User: The target is the YdhG-like domain-containing protein from Bacteroides reticulotermitis, and the binder is a nanobody. Both are numbered sequentially along the chains shown.

Target sequence: MITTDQYYTKFEEPLKGALLALRTYILHTDPAIREGVRYKIPFFYYKEWRLAFLWVKKKNIILGIISDYRLCPDGSKKDGMRMITIDPNEDFEIEIISRELNKQIALYKEASIQS

Starting nanobody, the first parent sequence: QVQLQESGGGLVQAGGSLRLSCAASERLSSFPVMGWFRQGPGKEREFAAAIVSLFGATYYADSVKGRFTISRDNDKNTVYLQMNSLKPDDTAVYYCAANDDDDDDDPESESYYNYWGQGTQVTVSS

A model of the two together, with the target as the first chain:
Amino acid sequence: MITTDQYYTKFEEPLKGALLALRTYILHTDPAIREGVRYKIPFFYYKEWRLAFLWVKKKNIILGIISDYRLCPDGSKKDGMRMITIDPNEDFEIEIISRELNKQIALYKEASIQS
Amino acid sequence: QVQLQESGGGLVQAGGSLRLSCAASERLSSFPVMGWFRQGPGKEREFAAAIVSLFGATYYADSVKGRFTISRDNDKNTVYLQMNSLKPDDTAVYYCAANDDDDDDDPESESYYNYWGQGTQVTVSS
């Protein structure tokens, strides 16, 4: 089993630096965010709910932002997802990333209060 | 109870193609990962391919990369293994497998999968 730190350090630049920056940004969005490994890639959780993942596809990074199905009223057992493709050679679209992460966290915070 | 039913096996000449199907008794969204394993004569069962339903990532054993393609059809609750350029060494019983846990185990490991089909025989003649 690969650790989260081992995942990031196995890549060469510019992927390694971009992944570490995204990791740091995601973890600092909210103190309740934690990191794990799933499917051999980094996964991020807001408390018990799936929030995001970082997946290297060829030479790009896929940031997936997840809507955990356990908060879906239709009982579909299917997570919602938005994927943002990030070129590690270019500046991040940080405003878009920030908006989507905070939107999803706000939904999770609302669900926590009502539960 | 979860049931996986393989079909599509048979006898084929080297260089030919087959498509295996695995019909699931539940929606594919109930299985974060589905995959195919195979067991050749006198060999241990080995990983062939897997697909992650959440974002569609695929994993392949080195021995089948470029020749096999795993895919899914959510409307039919079916996972496929397209096998091209078949070789006699591909002769095996092919098993469909599924995981329904939030475990972070390796999708290429047999122990990751909770549910297994009965298998379908693929025989590749020289």

Structures and rankings here all come from computation, with no laboratory measurement behind them, so whether any of these designs really binds is unknown. The first mutation is A57->F, in CDR2. What does A57 touch, and how does the larger side chain do?

Model: In the parent sequence, A57 packs its small methyl group on W55 of the target. A57->F ranks worse, so A57 stays. The model cannot settle on a position for F57, and the contact with target W55 is no longer reliable. The likely reason is size: a phenyl ring needs much more room than a methyl group, and this spot may not offer it.

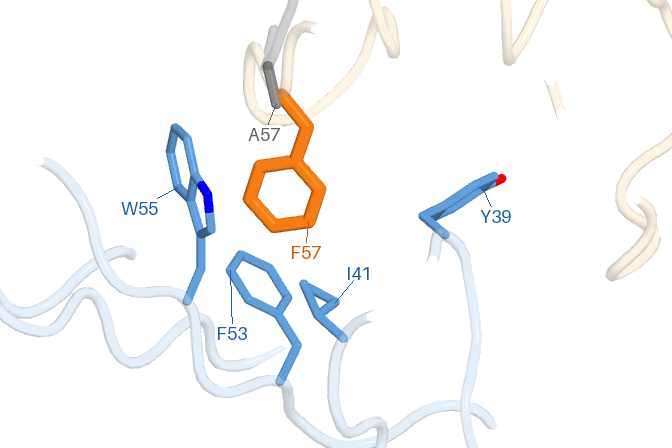
Close-up of A57->F near target residues Y39, I41, F53 and W55, with the old side chain gray, the new one orange and the target's residues blue. Throughout, dashed lines are the polar contacts of just the one model drawn; the discussion ignores those that don't recur across predictions.

User: Next is D104->E in CDR3, on the same parent sequence. The charge stays and the side chain grows by one carbon. What is D104 doing beforehand?

Model: It packs against target V37, at the edge of a strand that continues into the basic residue R38. The mutation ranks about the same as the parent sequence, which therefore keeps D104. E104 has no well-defined position in the model, so the V37 contact can't be counted on. Since the ranking hardly moves, that contact probably contributes little, and an acid of either length seems acceptable here.

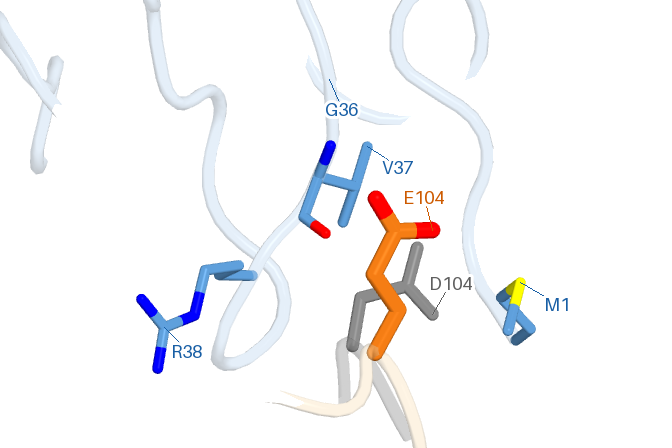
Close-up of D104->E, with target residues M1, G36, V37 and R38 drawn.

User: Back to CDR2 for V52->I, which swaps one branched hydrophobic residue for a slightly larger one. What does V52 contact?

Model: V52 packs on target Y39, a tyrosine that several binder residues share. V52->I ranks level with the parent sequence, and V52 is kept. I52 packs on the same tyrosine. The simplest reading is that both side chains are nonpolar and similar in shape, so one extra carbon neither adds nor costs much.

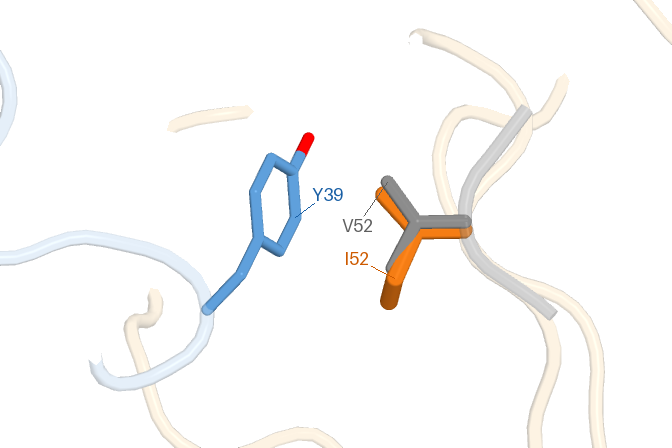
Close-up of V52->I beside target residue Y39.

User: P107->F is in CDR3. It replaces a compact, rigid proline with a large aromatic ring. Which target residues does P107 meet?

Model: P107 packs on target Y39 and K40. The mutation ranks far better, and F107 is carried forward into the parent sequence. F107 packs on the same two residues, but with a larger, aromatic surface that suits both a tyrosine ring and the carbon chain of a lysine. Nearby, binder D102 gains an H-bond to target Y39, while D105 packs on target R38 and its side chain H-bonds to the backbone of Y39. The model does not separate the ring's own contribution from that of these new polar contacts.

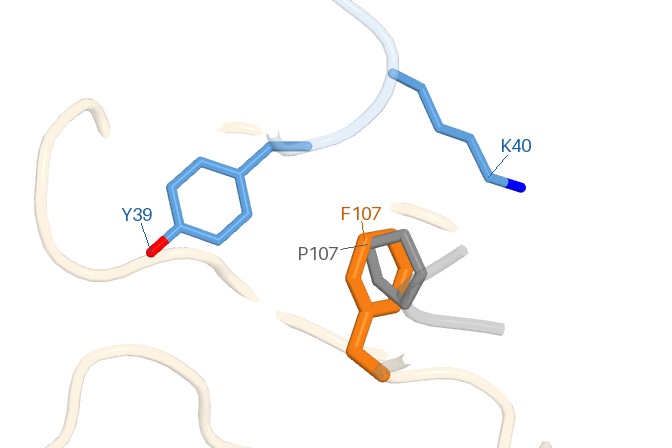
Close-up of P107->F with target residues Y39 and K40.

User: With F107 in place, take F55->L in CDR2. Leucine is still hydrophobic, but smaller and not aromatic. What surrounds F55?

Model: A largely aromatic patch of the target: F55 packs on Y39, I41, F43, F53 and W55. F55->L ranks far worse, and F55 remains. L55 still packs on target F53 and W55 but no longer on Y39, I41 or F43. There are gains elsewhere, with binder D101 packing on target K77 and D102 reaching D79, yet they do not make up for the change. Hydrophobicity alone seems not to be enough here; the breadth of an aromatic ring probably matters.

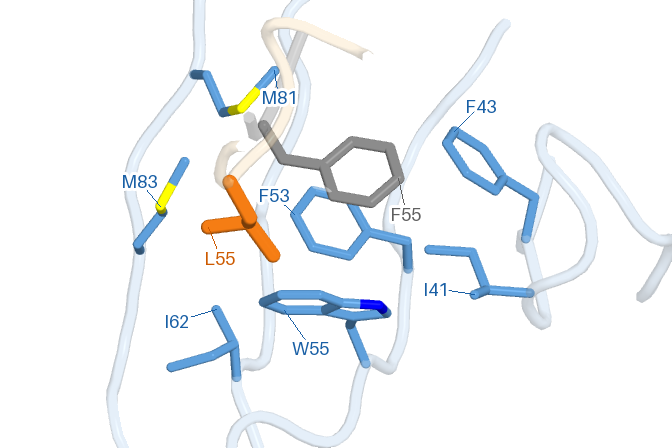
Close-up of F55->L among target residues I41, F43, F53, W55, I62, M81 and M83.

User: D101->S, in CDR3, removes a negative charge. Is D101 holding on to anything?

Model: Nothing consistent: in the parent sequence D101 has no lasting contact with the target. D101->S ranks about the same, and the parent sequence is unchanged. S101 has no dependable partner either. A residue that does little at the interface can often be exchanged at little cost, and that fits this result.

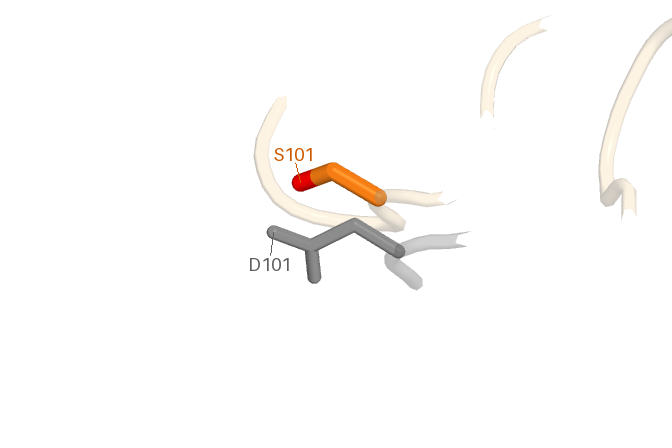
Close-up of D101->S, where no target residue is close enough to be drawn.

User: Now Y59->M in CDR2, which trades a tyrosine for a flexible, nonpolar side chain. What would be given up?

Model: Y59 has two roles. Its side chain H-bonds to the backbone of target Y39, and it packs on target K40. The mutation ranks worse, so Y59 stays. M59 packs on target Y39 instead, without the H-bond and without the K40 contact. Binder L54 also loses its packing on target F43, although D102 picks up contacts with target R50 and Y69. A likely factor is that methionine cannot replace the polar part of tyrosine's job.

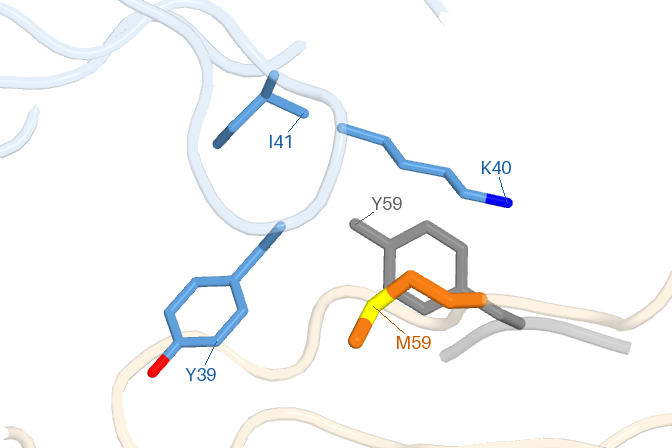
Close-up of Y59->M with target residues Y39, K40 and I41.

User: D102->L is a more drastic change in CDR3, from an acid to a hydrophobic residue. What does D102 do in the parent sequence?

Model: It forms a salt bridge with target R38, and its backbone H-bonds to the same arginine. It also H-bonds to target Y39, though it lies close to D79, an acid of like charge. D102->L ranks far worse, and D102 is kept. The binder now sits differently on the target: L102 packs on Y39, I41 and W55, and its backbone H-bonds to Y39 and W55. Leucine cannot form a salt bridge, so losing the charge pairing with R38 is a plausible cause, but the shift of the whole binder makes it hard to pin down.

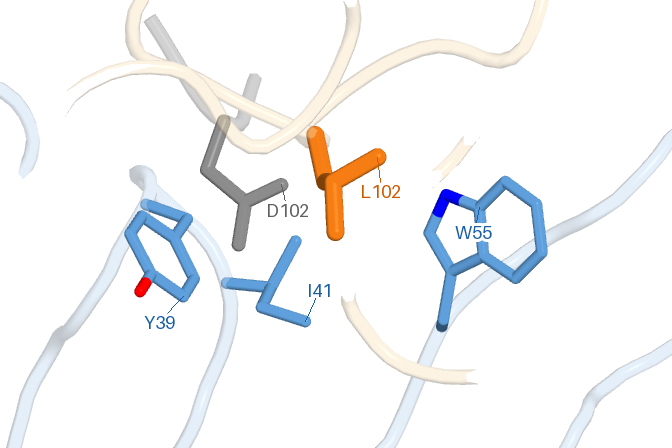
Close-up of D102->L, with the old binder laid onto the new pose and target residues Y39, I41 and W55 drawn.

User: Position 57 comes up again with A57->V, a smaller step up in size than phenylalanine. A57 still packs on target W55. How does valine compare?

Model: It ranks far worse than the current parent sequence, which keeps A57. V57 does still pack on target W55, so the direct contact survives. What disappears is nearby: binder S29 no longer packs on target K78, nor L54 on F43. D102 and D103 gain H-bonds to D79 and Y69 of the target, without rescuing the ranking. As with F57, extra bulk is the likely problem, perhaps because it disturbs the neighbors.

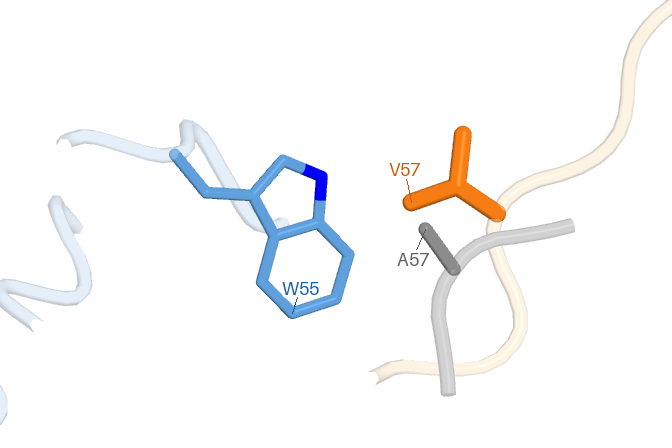
Close-up of A57->V beside target residue W55.

User: Y59->A strips position 59 down to a methyl group. The tyrosine still has its H-bond to the backbone of target Y39 and its packing on K40. What happens without them?

Model: Y59->A ranks far worse, and Y59 stays. The model gives no clear placement for A59 against the target. Alanine has neither a polar group for the H-bond nor the size to cover K40, so the loss of both contacts is a reasonable explanation.

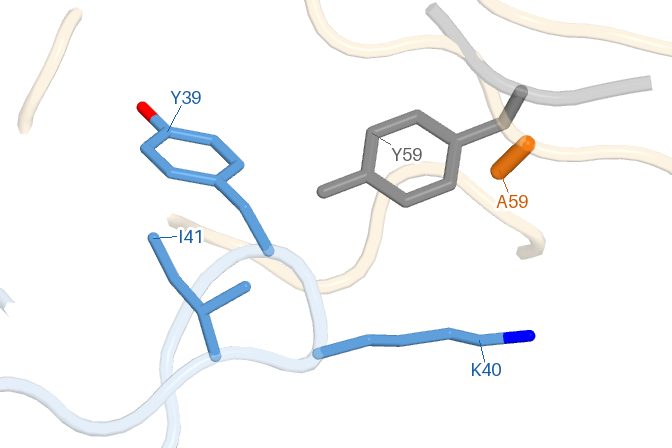
Close-up of Y59->A with target residues Y39, K40 and I41.

User: Over in CDR1, P32->A replaces a rigid residue with a small one. Is P32 much involved?

Model: Only slightly, through a light touch on target Y39. P32->A ranks better, and A32 joins F107 in the parent sequence. A32 itself makes just a faint contact with target K78. Elsewhere, binder L54 now packs on target D79, while S29 gives up its packing on K78. These contacts are too minor to explain the gain. Alanine restricts the backbone less than proline does, which might let CDR1 settle better, but that is only a possibility.

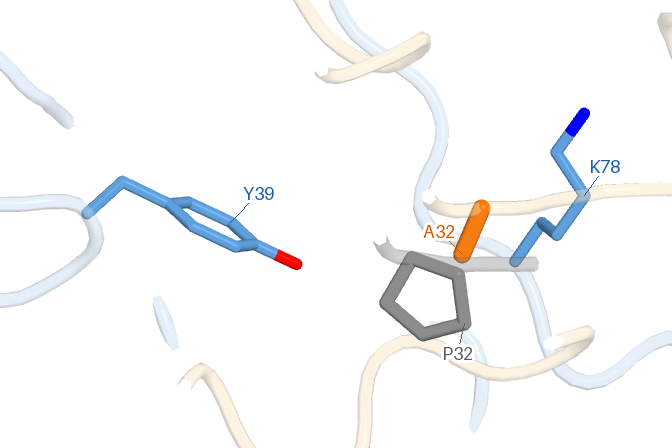
Close-up of P32->A near target residues Y39 and K78.

User: With A32 and F107 both in place, Y59->W tests a larger aromatic residue. Y59 now packs on target Y39 and K40 and still H-bonds to the Y39 backbone. Can tryptophan do the same work?

Model: Not according to the model: Y59->W ranks far worse, and Y59 is retained. W59 still packs on target K40, but both the packing on Y39 and the H-bond to its backbone are gone. Methionine, alanine and tryptophan all lose that H-bond and all rank below their parent sequences, so it is probably an important part of what Y59 provides.

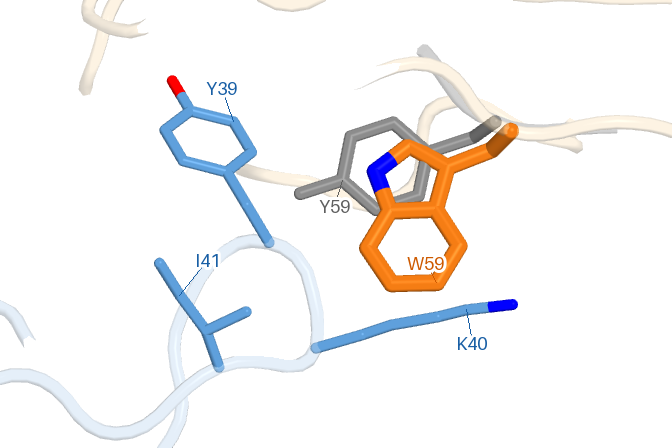
Close-up of Y59->W with target residues Y39, K40 and I41.

User: D104->V revisits a CDR3 position where glutamate has been tried. This time the charge goes. What does D104 touch now?

Model: Very little, just the fringes of target R38 and Y39. D104->V ranks worse, so D104 stays. V104 has the same slight contacts, which means the contact pattern does not account for the drop. One inference fits both mutations here: a negative charge near the basic R38 is useful, and glutamate keeps it while valine does not.

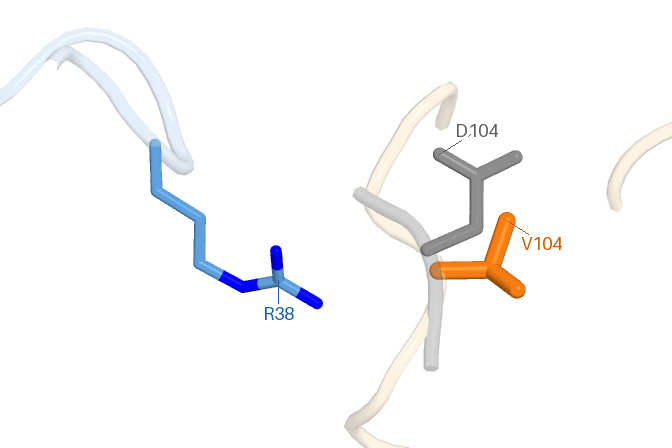
Close-up of D104->V beside target residue R38.

User: Y112->I lies near the end of CDR3 and swaps an aromatic residue for an aliphatic one. Does Y112 reach the target?

Model: Barely; it grazes target Y39. Even so, Y112->I ranks far worse, and Y112 is kept. I112 has no lasting target contact. The larger changes are at other binder residues: Y59 stops packing on target K40, and D105 loses both its packing on Y39 and its H-bond to that residue's backbone. Y112 may matter mainly by supporting the loop around it, though the contacts alone do not prove this.

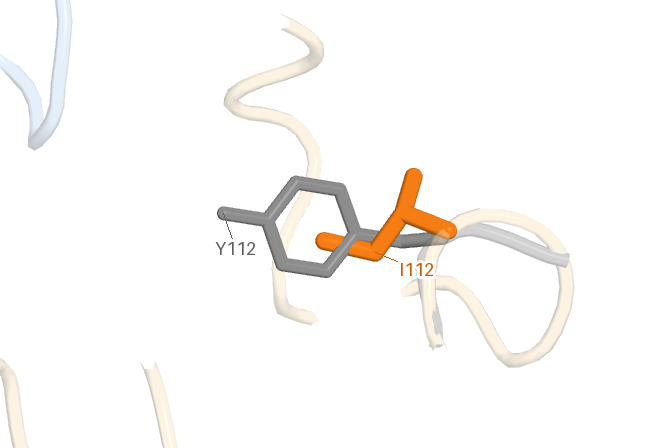
Close-up of Y112->I, with the old binder laid onto the new pose and no target residue close enough to be drawn.

User: A57->S keeps position 57 small but makes it polar. The alanine is still packing on target W55. Is small size sufficient?

Model: Apparently not. A57->S ranks far worse, and A57 remains. S57 has no reliable contact with the target, and binder L54 loses its packing on D79. Serine's hydroxyl is a poorer match than a methyl group for the hydrophobic surface of W55. Taken with the phenylalanine and valine results, this suggests that the site prefers a side chain both small and nonpolar.

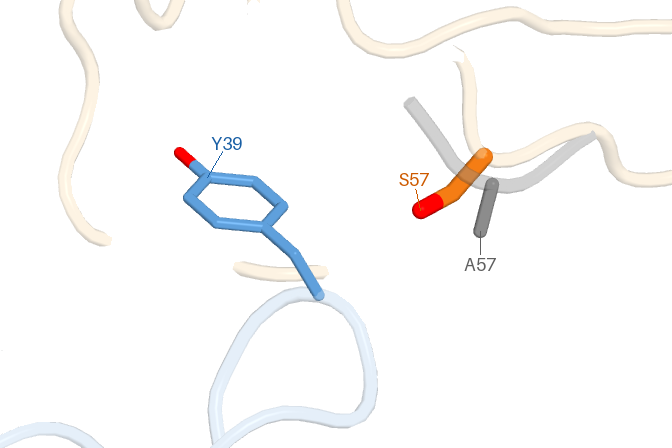
Close-up of A57->S, with the old binder laid onto the new pose and target residue Y39 drawn.

User: A32->Y puts a large aromatic residue where the parent sequence has an alanine that just brushes target K78. Does the extra reach change anything?

Model: The ranking stays about the same, and the parent sequence keeps A32. Y32 makes slight contacts with Y39, Y69 and K77 of the target. Binder S29 packs on K78 again, but L54 loses D79. More reach brings only weak contacts, which may be why there is no clear benefit.

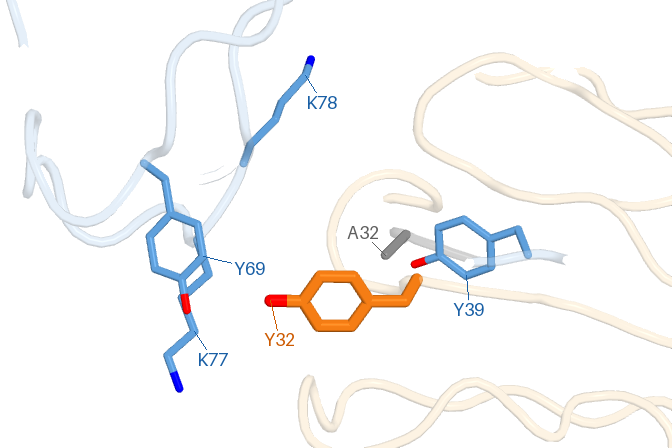
Close-up of A32->Y with target residues Y39, Y69, K77 and K78.

User: V52->R puts a long, positively charged side chain in CDR2, where V52 packs on target Y39. How does that compare with the earlier isoleucine?

Model: Very differently: V52->R ranks far worse, and V52 stays. The model finds no convincing position for R52, and the packing on target Y39 is not maintained. Isoleucine preserved the nonpolar contact, whereas arginine brings a charge into it. The target is also rich in positive charge around this site, with R38, K40 and R50, which may add to the penalty.

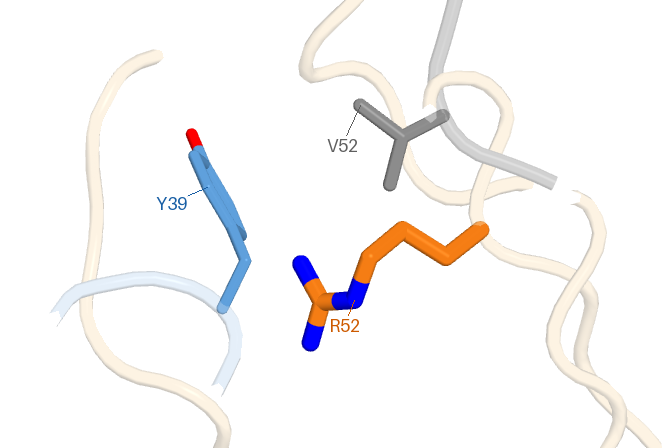
Close-up of V52->R beside target residue Y39.

User: D105->V removes another acid from CDR3. What does D105 contribute?

Model: D105 packs on target R38 and Y39, and its side chain H-bonds to the backbone of Y39. D105->V ranks far worse, so D105 is kept. V105 still packs on target Y39 but loses both R38 and the H-bond. Binder V33 and L54 also lose their packing on Y39 and D79. Valine has neither the charge to suit an arginine nor a polar group for the H-bond, which probably explains much of the drop.

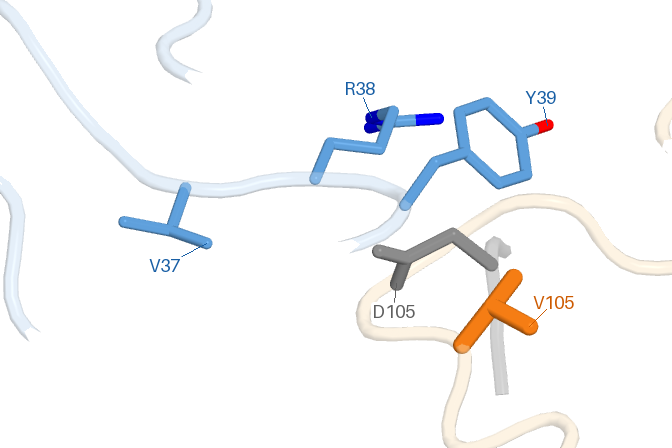
Close-up of D105->V with target residues V37, R38 and Y39.

User: Which sequence stands at the end, and what does this target want from a binder?

Model: The best design is the parent sequence carrying P107->F and P32->A. It ranks far better than the starting nanobody, and the model is moderately confident in its interface.

Final nanobody: QVQLQESGGGLVQAGGSLRLSCAASERLSSFAVMGWFRQGPGKEREFAAAIVSLFGATYYADSVKGRFTISRDNDKNTVYLQMNSLKPDDTAVYYCAANDDDDDDDFESESYYNYWGQGTQVTVSS

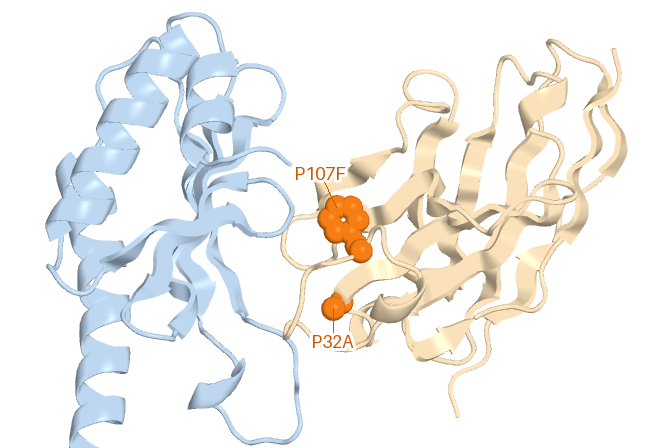
The whole final complex, with the target pale blue, the binder pale orange and the side chains that differ from the start shown as orange spheres.

The predictions favor a binder that combines a hydrophobic CDR2 with an acidic CDR3, both centered on target Y39. In CDR2, position 55 calls for a broad aromatic side chain: F55 covers Y39, I41, F53 and W55 of the target, and leucine falls well short. Position 57, against target W55, favors alanine; phenylalanine and valine are bulkier, serine is polar, and all three rank lower. Position 52 needs a nonpolar side chain to pack on target Y39, so valine and isoleucine are equivalent while arginine should be avoided. Position 59 favors tyrosine, which combines packing on Y39 and K40 with an H-bond to the Y39 backbone.

In CDR3, acids suit the target's basic residues. D102 and D105 both lie near R38, and replacing either with a hydrophobic residue ranks far worse, although D102->L also moves the whole binder. At 104 either acid is acceptable and valine is not favored, while D101 tolerates serine. Position 107 rewards a large aromatic side chain over Y39 and K40, though some of that gain may come from the contacts that appear alongside it. Y112 is worth keeping even though it hardly touches the target.

Position 32 in CDR1 is less clear. Alanine ranks better than proline, and tyrosine ranks level with alanine, but the contacts there are too light to say why. Overall, the predictions favor keeping the aromatic and acidic anchors, and they warn against bulk or polarity at 57, positive charge at 52, and the loss of acids facing R38.